Side-chain recognition between a minibinder and a DUF5667 protein

The starting design is a 75-residue minibinder that lays two helices against a helical face of its target, a DUF5667 domain-containing protein from Nitrososphaerota. All structures and outcomes here are computed, so statements about binding are predictions rather than measurements.

Target sequence: MIITKRAWTVYIAIILAPTAIYDLKNGYAQNGYTHENETNQTEVKSNKYVEYLQNTRNLLNQSLAEYKNANFTGAEELAITAYLDNFEYVEHQIEKNGSHSLVEDIEHMMREKLRDMIKEKASQTDVYLHINATDAKLVEAINLVNGTK

Starting design: SLEFLKKLKEILKKRFFPLKSLMKYLQKQIDKFADQPDSPEGIAYRKQYEEAHAQFRAAMFLISRVERAIAALEA

Predicted starting complex, target first:
């Protein structure tokens, strides 16, 4: 009997790391759902995705500021934080609202291309233009998730 | 050493991609229980997602720092 394959996909995810109820507090306060899924919770979820996307935009602008100050490590780590702690939480919602390619574009531009540009010390003008292009796609994502759910 | 760091980078990347796939799977499961967030399944999937995300986050920051250390040694 081979359980290891099934354990790989599901049970390995059970190991560890902590922060159990972060999204539950925002969209699913335990008391709120016993209260018939109040309308405010639905609007908070929609605003939550817009908030994540606005945070992503703000962190990318901070990444540019650090880049201009020659803090290349800080600039890269801000870009990673923008992706991991903000945009990643919105990816599936953008896909549900019909844009697989928008998710792939933003992932590539932020997670791969921007980091490469910082490591290669591309000109400040090139980094600025790239962050602006990424920002425009984030605005598209905001429009996709705003008011649709 | 440089060789150690390159090996560590490959090990971390081997853990990184399965975690992303797992997170995508878990998001789909969470969606199935969006109307039943208090269900045991909904609670369990959200917990599993946050655990996988924390590991994914740690792996990505480690990979980035290993990449910078490799670049410094090759300069």
């Amino acid at each position: 009997m081979i359980i290891t394959k099934r354990a790989w996909t599901v049970y390995i995810a059970i190991i560890l790391a902590p922060t159990a109820i972060y999204d539950l507090k925002n969209g699913y306060a335990q008391n709120g759902y016993t209260h018939e899924n109040e309308t405010n919770q639905t609007e908070v979820k929609s605003n939550k995705y817009v908030e994540y996307l606005q945070n992503t935009r703000n962190l990318l602008n901070q990444s540019l500021a650090e880049y201009k100050n020659a803090n290349f490590t800080g600039a890269e780590e801000l870009a990673i934080t923008a992706y991991l702690d903000n945009f990643e939480y919105v990816e599936h919602q953008i896909e549900k609202n019909g844009s697989h390619s928008l998710v792939e574009d933003i992932e590539h531009m932020m997670r791969e291309k921007l980091r490469d540009m910082i490591k290669e010390k591309a000109s400040q003008t090139d980094v600025y233009l790239h962050i602006n292009a990424t920002d425009a796609k984030l605005v598209e994502a905001i429009n996709l998730v705003n008011g649709t759910k | 050493s440089l060789e150690f760091l390159k090996k560590l980078k490959e090990i971390l990347k081997k853990r990184f991609f399965p975690l992303k796939s797992l997170m995508k799977y878990l998001q789909k499961q969470i969606d199935k229980f969006a109307d039943q967030p208090d269900s045991p399944e909904g609670i369990a999937y959200r917990k599993q997602y946050e655990e996988a995300h924390a590991q994914f986050r740690a792996a990505m920051f480690l990979i980035s720092r290993v990449e910078r250390a490799i670049a410094a040694l090759e300069a």

The binder's second helix sets F56, M60 and F61 against a largely hydrophobic patch formed by target I80, Y83 and L84. Polar contacts surround this patch, from binder Y49 and E50 near target E88 and Y89 to binder E67 and R68 at the other end. The first helix brings K20 to a group of target glutamates, and Q27 and D31 to target H92. Each variant is made from the running best, initially this design, and compared with it.

R57L is predicted to impair binding severely. Binder R57, in the second helix, lies against target L84 and forms a salt bridge with target D85. The variant cannot be placed reliably on the target, so its contacts are unknown. Leucine could supply hydrophobic contact but cannot pair with aspartate, which suggests that the charge matters.

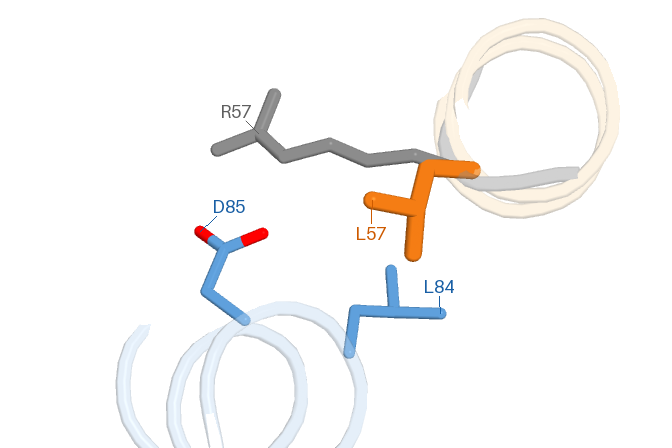
R57L near target L84 and D85, with the variant laid onto the earlier pose, the old side chain gray, the new one orange and target residues blue. Each close-up shows one of several predicted models, with close polar atoms joined by dashes; the text follows the consensus of the predictions, so the two can differ.

K20H is expected to reduce affinity. Binder K20 hydrogen-bonds to target Y83 and forms salt bridges with target E88, E91 and E107, although it lies near the like charge of target R111. Histidine hydrogen-bonds to Y83 and R111 but gives up the salt bridges, and binder K24 reaches E107 as the binder moves. A shorter, mostly neutral side chain probably serves this acidic site less well.

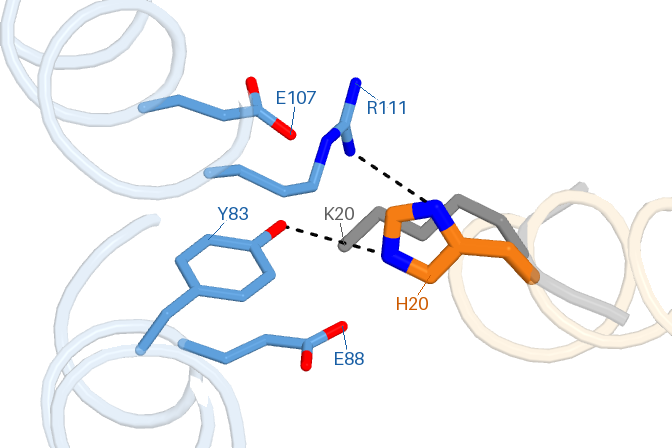
K20H with target Y83, E88, E107 and R111, the old binder laid onto the new pose.

With M60L+S64A, predicted binding is much stronger, and this variant becomes the running best. In the second helix, L60 keeps methionine's contacts with target I80, Y83, L84 and R111, losing the one with R115. A64 gives up serine's hydrogen bond to target E76 and only grazes the surface. Leucine may fit the patch more snugly, and alanine favors a helix more than serine does, but their contributions cannot be separated.

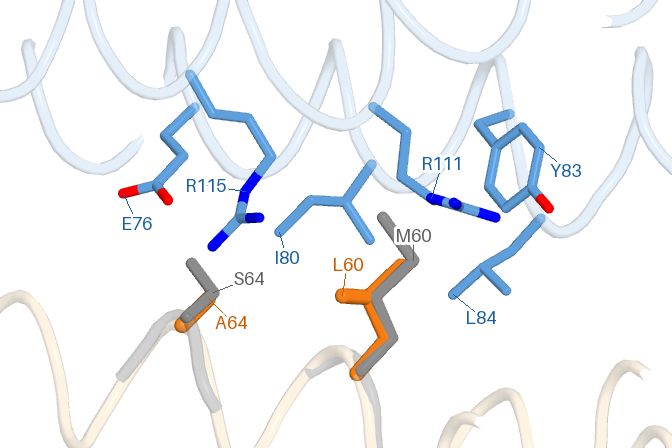
M60L+S64A with target E76, I80, Y83, L84, R111 and R115, the old binder laid onto the new pose.

Y49Q is predicted to bind more weakly. Binder Y49 rests against target Y89 and hydrogen-bonds to target E88. Glutamine retains only the Y89 contact, and the repositioned binder also loses the salt bridge from its D31 to target K96. Tyrosine's reach and rigid ring may be what let it engage both neighbors.

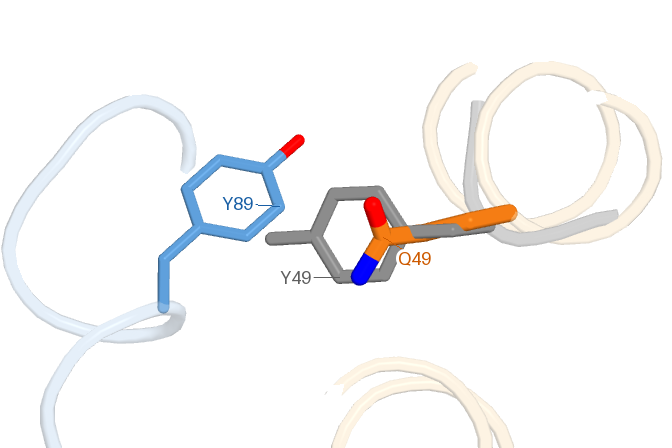
Y49Q beside target Y89, the old binder laid onto the new pose.

F16R+F56L is predicted to be strongly deleterious. Binder F16, in the first helix, lies against target R111, while binder F56 covers target Y83 and L84. No dependable bound arrangement emerges. Arginine could be repelled by R111, and leucine offers less surface than phenylalanine, so either substitution could be responsible.

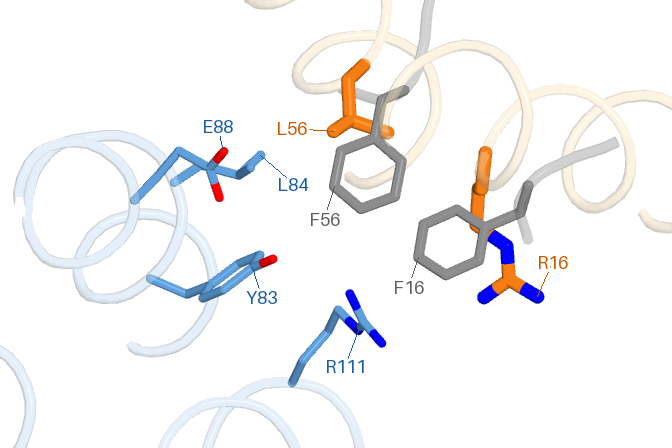
F16R+F56L with target Y83, L84, E88 and R111.

Q27N is expected to enhance affinity, and it joins M60L+S64A in the running best. Both amides, in the binder's first helix, lie against target H92. The shorter asparagine may let the helix settle more comfortably, since the binder's placement changes, but the contacts do not explain the gain.

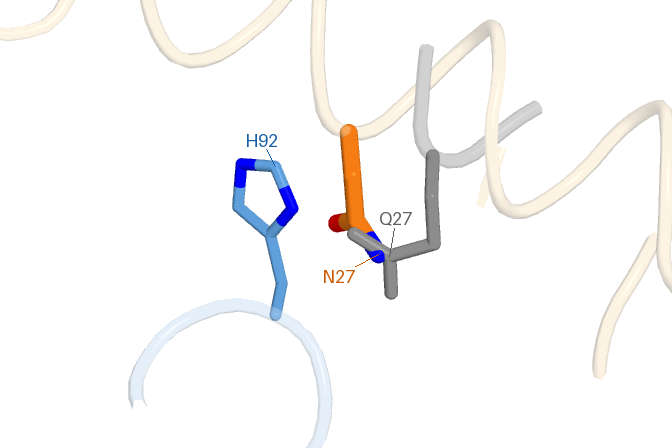
Q27N beside target H92.

N27T+F56L is predicted to bind far more weakly. Binder T27 still touches target H92, but L56 keeps only target L84 and loses Y83. Binder F61 also loses target L84, and binder D31 its hydrogen bond to H92. Both variants containing F56L fare badly, hinting that the aromatic ring is valuable, although neither isolates it.

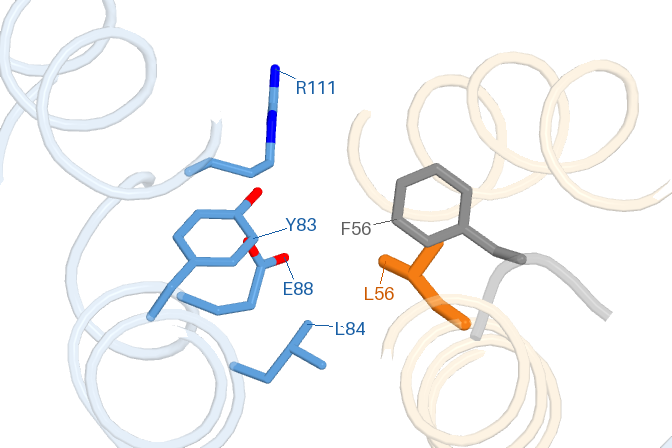
F56L with target Y83, L84, E88 and R111.

For S1W, predicted binding is weaker. Neither serine nor tryptophan at the binder's N-terminus makes a lasting contact with the target. The binder sits differently, but the contacts offer no reason for the loss.

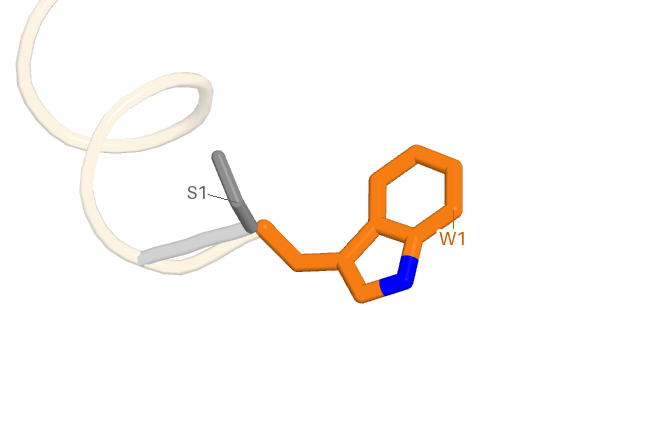
S1W, with the old binder laid onto the new pose and no target residue close enough to draw.

K28N+E50P is expected to reduce affinity sharply. Binder K28, in the first helix, only brushes target H92, whereas binder E50 hydrogen-bonds to target Y89. The variant has no well-defined placement. Proline is the likelier cause, since it lacks the backbone NH that helices rely on, but this pair alone cannot establish that.

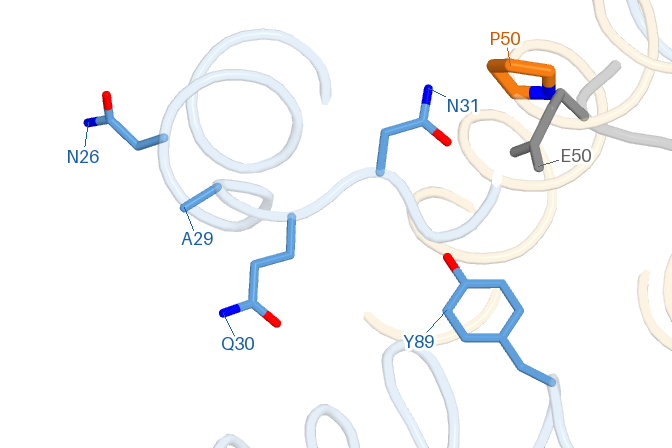
E50P with target N26, A29, Q30, N31 and Y89.

F4Y is predicted to be neutral and is not carried forward. Neither ring, near the start of the binder's first helix, engages the target consistently, so the added hydroxyl apparently has little to gain or disturb.

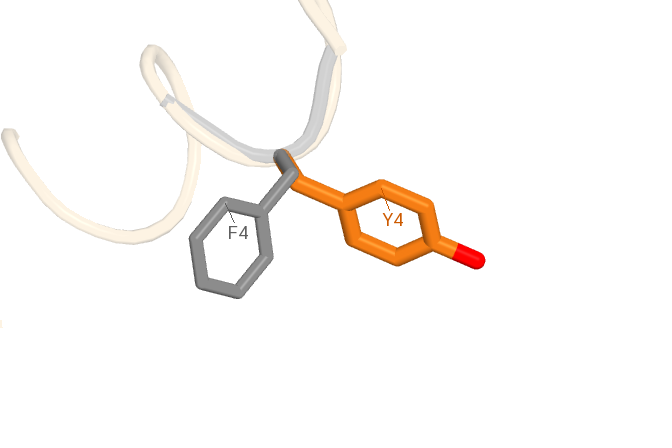
F4Y, with the old binder laid onto the new pose and no target residue near enough to show.

K28N+F61W leaves predicted binding about the same, and the running best stands. Binder N28 skims target H92 as lysine does, and W61 meets the same target residues as phenylalanine: E77, I80 and L84. Elsewhere, gains accompany losses, with binder H53 hydrogen-bonding to target E88 while binder M23 leaves it. Position 61 seems to have room for a larger ring, and K28N looks tolerable in this pairing.

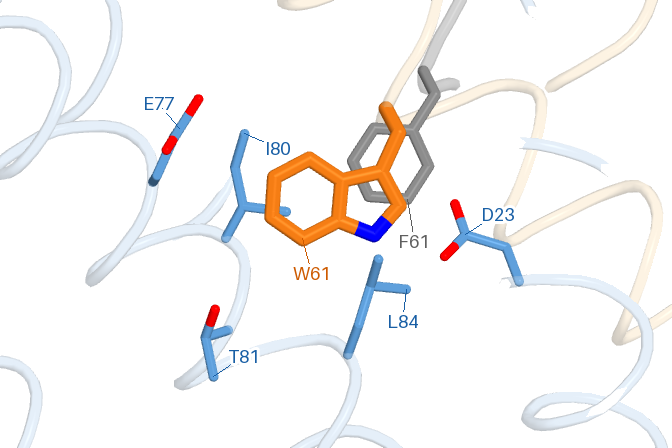
F61W with target D23, E77, I80, T81 and L84.

F33W+E50P is predicted to impair binding greatly. Binder F33, in the first helix, has no persistent target contact, while E50P again removes the side chain that bonds to target Y89. No reliable complex is obtained, and suspicion falls on the recurring proline.

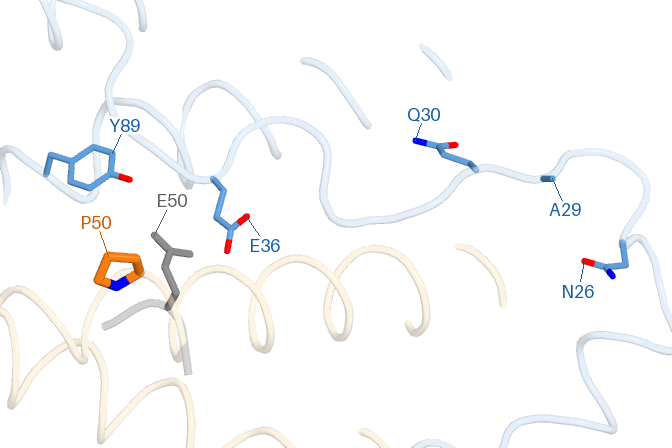
E50P with target N26, A29, Q30, E36 and Y89.

E50P alone is also predicted to bind much more weakly, again without a trustworthy placement. It is therefore sufficient to account for the losses in both pairs containing it. Proline cannot make glutamate's hydrogen bond to target Y89 and may distort the binder's second helix, though these effects are not distinguished.

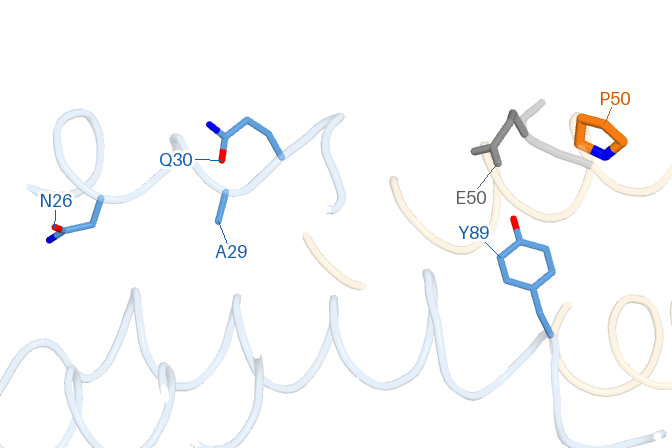
E50P with target N26, A29, Q30 and Y89.

With Y49H+R57V, predicted binding is far weaker, and the binder's position is uncertain. Histidine is shorter than binder Y49 and may not span target E88 and Y89. Valine cannot replace the salt bridge from binder R57 to target D85. Both explanations agree with the earlier single substitutions at these positions, but the loss cannot be apportioned.

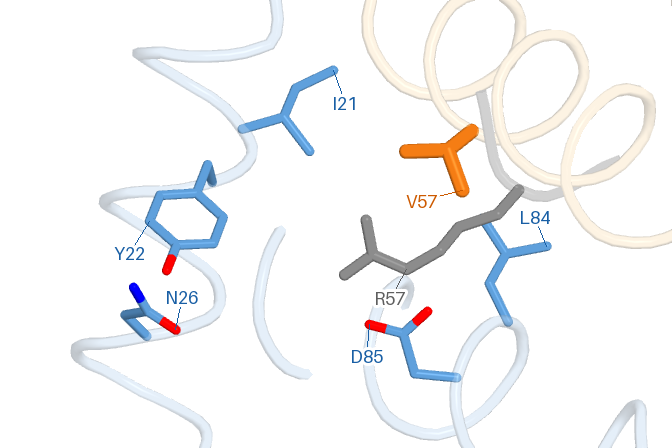
R57V with target I21, Y22, N26, L84 and D85.

K20R+A64L is expected to reduce affinity substantially. Although positive, binder R20 loses lysine's salt bridges and its hydrogen bond to target Y83, and sits near the like charge of target R111. Binder L64 presses against target E76, which alanine scarcely reaches, and binder Y49 loses its bond to target E88. Arginine may fit the lysine site poorly, leucine may crowd the interface, or both.

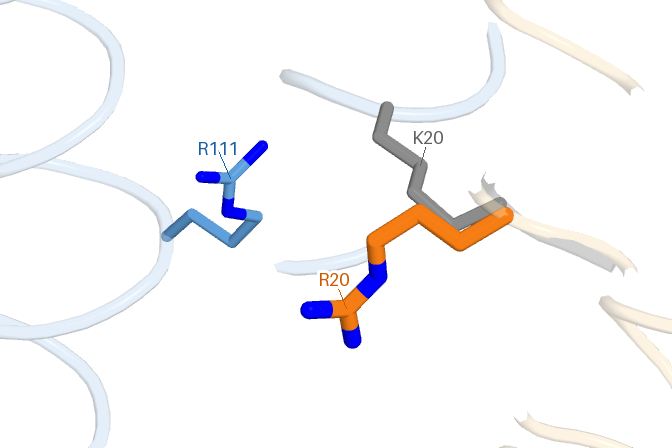
K20R beside target R111, the old binder laid onto the new pose.

A71L makes no appreciable difference to predicted binding and is not retained. Near the end of the binder's second helix, leucine reaches target K119, where alanine has no regular contact. Touching a flexible lysine at the rim probably contributes little.

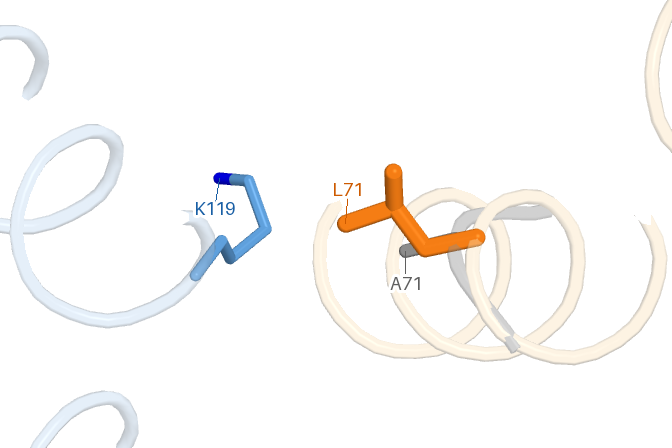
A71L beside target K119, the old binder laid onto the new pose.

L5R+L8F is predicted to be highly deleterious. Neither leucine, early in the binder's first helix, holds a stable contact with the target, yet the variant has no convincing bound position. The new charge or bulk might disturb the binder's own packing, but interface contacts do not account for the result.

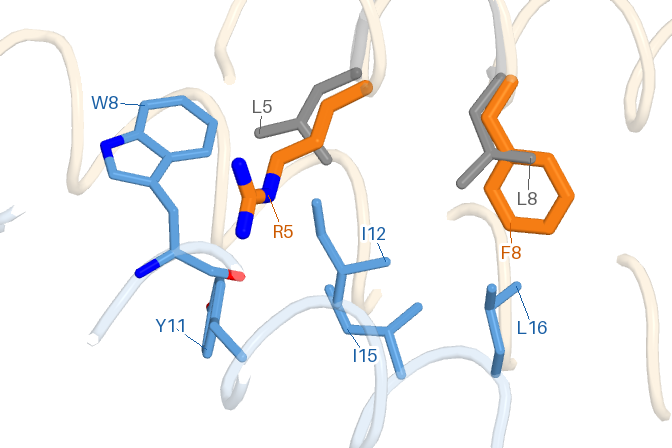
L5R+L8F near target W8, Y11, I12, I15 and L16, the variant laid onto the earlier pose.

K20H+Y49L is predicted to bind much more weakly. Binder H20 hydrogen-bonds to target Y83 and E88 but lacks lysine's salt bridges, while binder L49 touches target Y89 without bonding to E88. Binder K24 picks up target E91 and E107, apparently without making up the loss. The pair removes interactions also lost in the separate K20H and Y49Q variants.

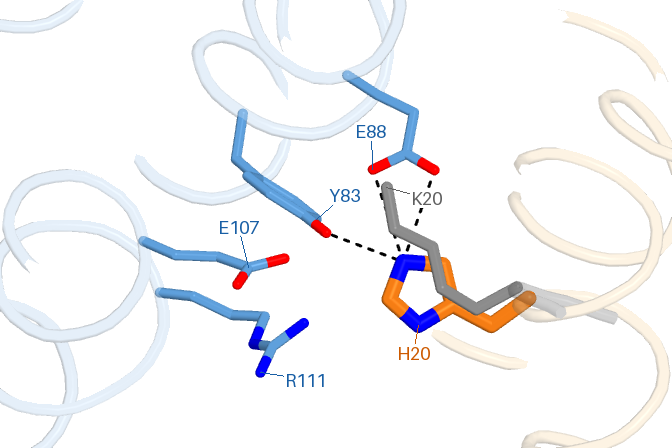
K20H with target Y83, E88, E107 and R111, the old binder laid onto the new pose.

L8M+P37Q is predicted to be neutral, leaving the running best unchanged. Binder position 8 in the first helix and position 37 in the loop make no sustained target contact before or after. Position 8 thus appears to accept a flexible side chain of similar size, at least in this pair.

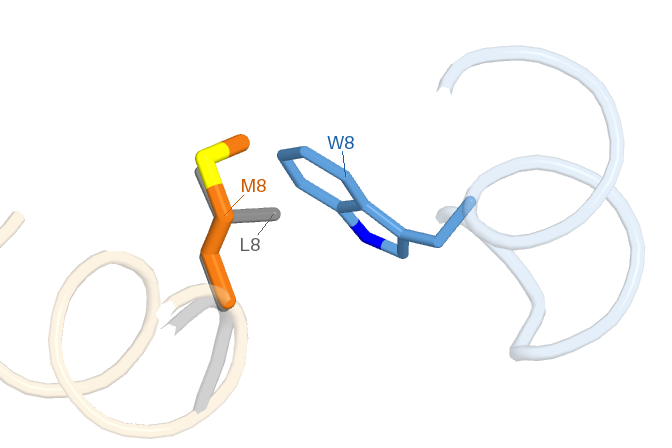
L8M near target W8, the old binder laid onto the new pose.

The best design overall carries Q27N+M60L+S64A. It is predicted to bind much more tightly than the starting design, and its interface is modelled with confidence.

Final design: SLEFLKKLKEILKKRFFPLKSLMKYLNKQIDKFADQPDSPEGIAYRKQYEEAHAQFRAALFLIARVERAIAALEA

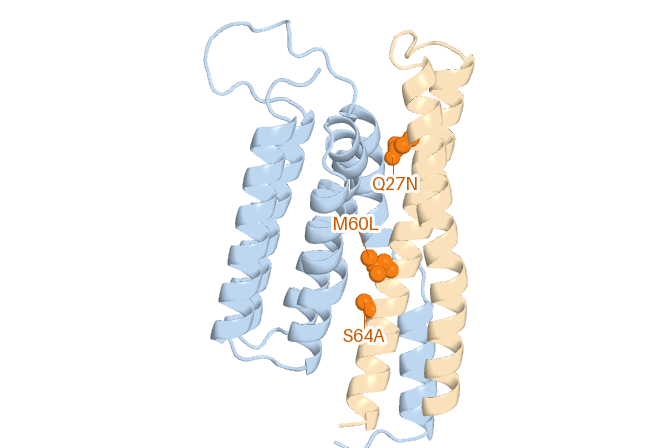
The final complex, with the target pale blue, the binder pale orange and side chains that differ from the start as orange spheres.

The predictions favor a binder that covers target I80, Y83 and L84 with hydrophobic side chains: phenylalanine at 56, an aromatic ring at 61, and leucine at 60 together with a small alanine at 64. Around this patch they favor specific polar partners. Single substitutions give the clearest support for binder K20 among target E88, E91 and E107, binder R57 beside target D85, and binder Y49 bridging target E88 and Y89. Asparagine is preferred to glutamine at 27, against target H92, and glutamate to proline at 50, beside target Y89. The final complex also pairs binder D31 with target K96, binder E67 with target R115 and K119, and binder R68 with target E76 and E77, although no variant tests these positions.

The predictions argue against removing the positive charge at binder positions 20 or 57, trading Y49 for a smaller side chain, placing proline at 50 and putting tryptophan at the N-terminus. Arginine at 16 or 20, leucine at 56 or 64, threonine at 27 and L5R+L8F also warrant caution, though the evidence comes only from paired substitutions. Extra bulk at 61 or 71 brings no predicted gain in the variants tried.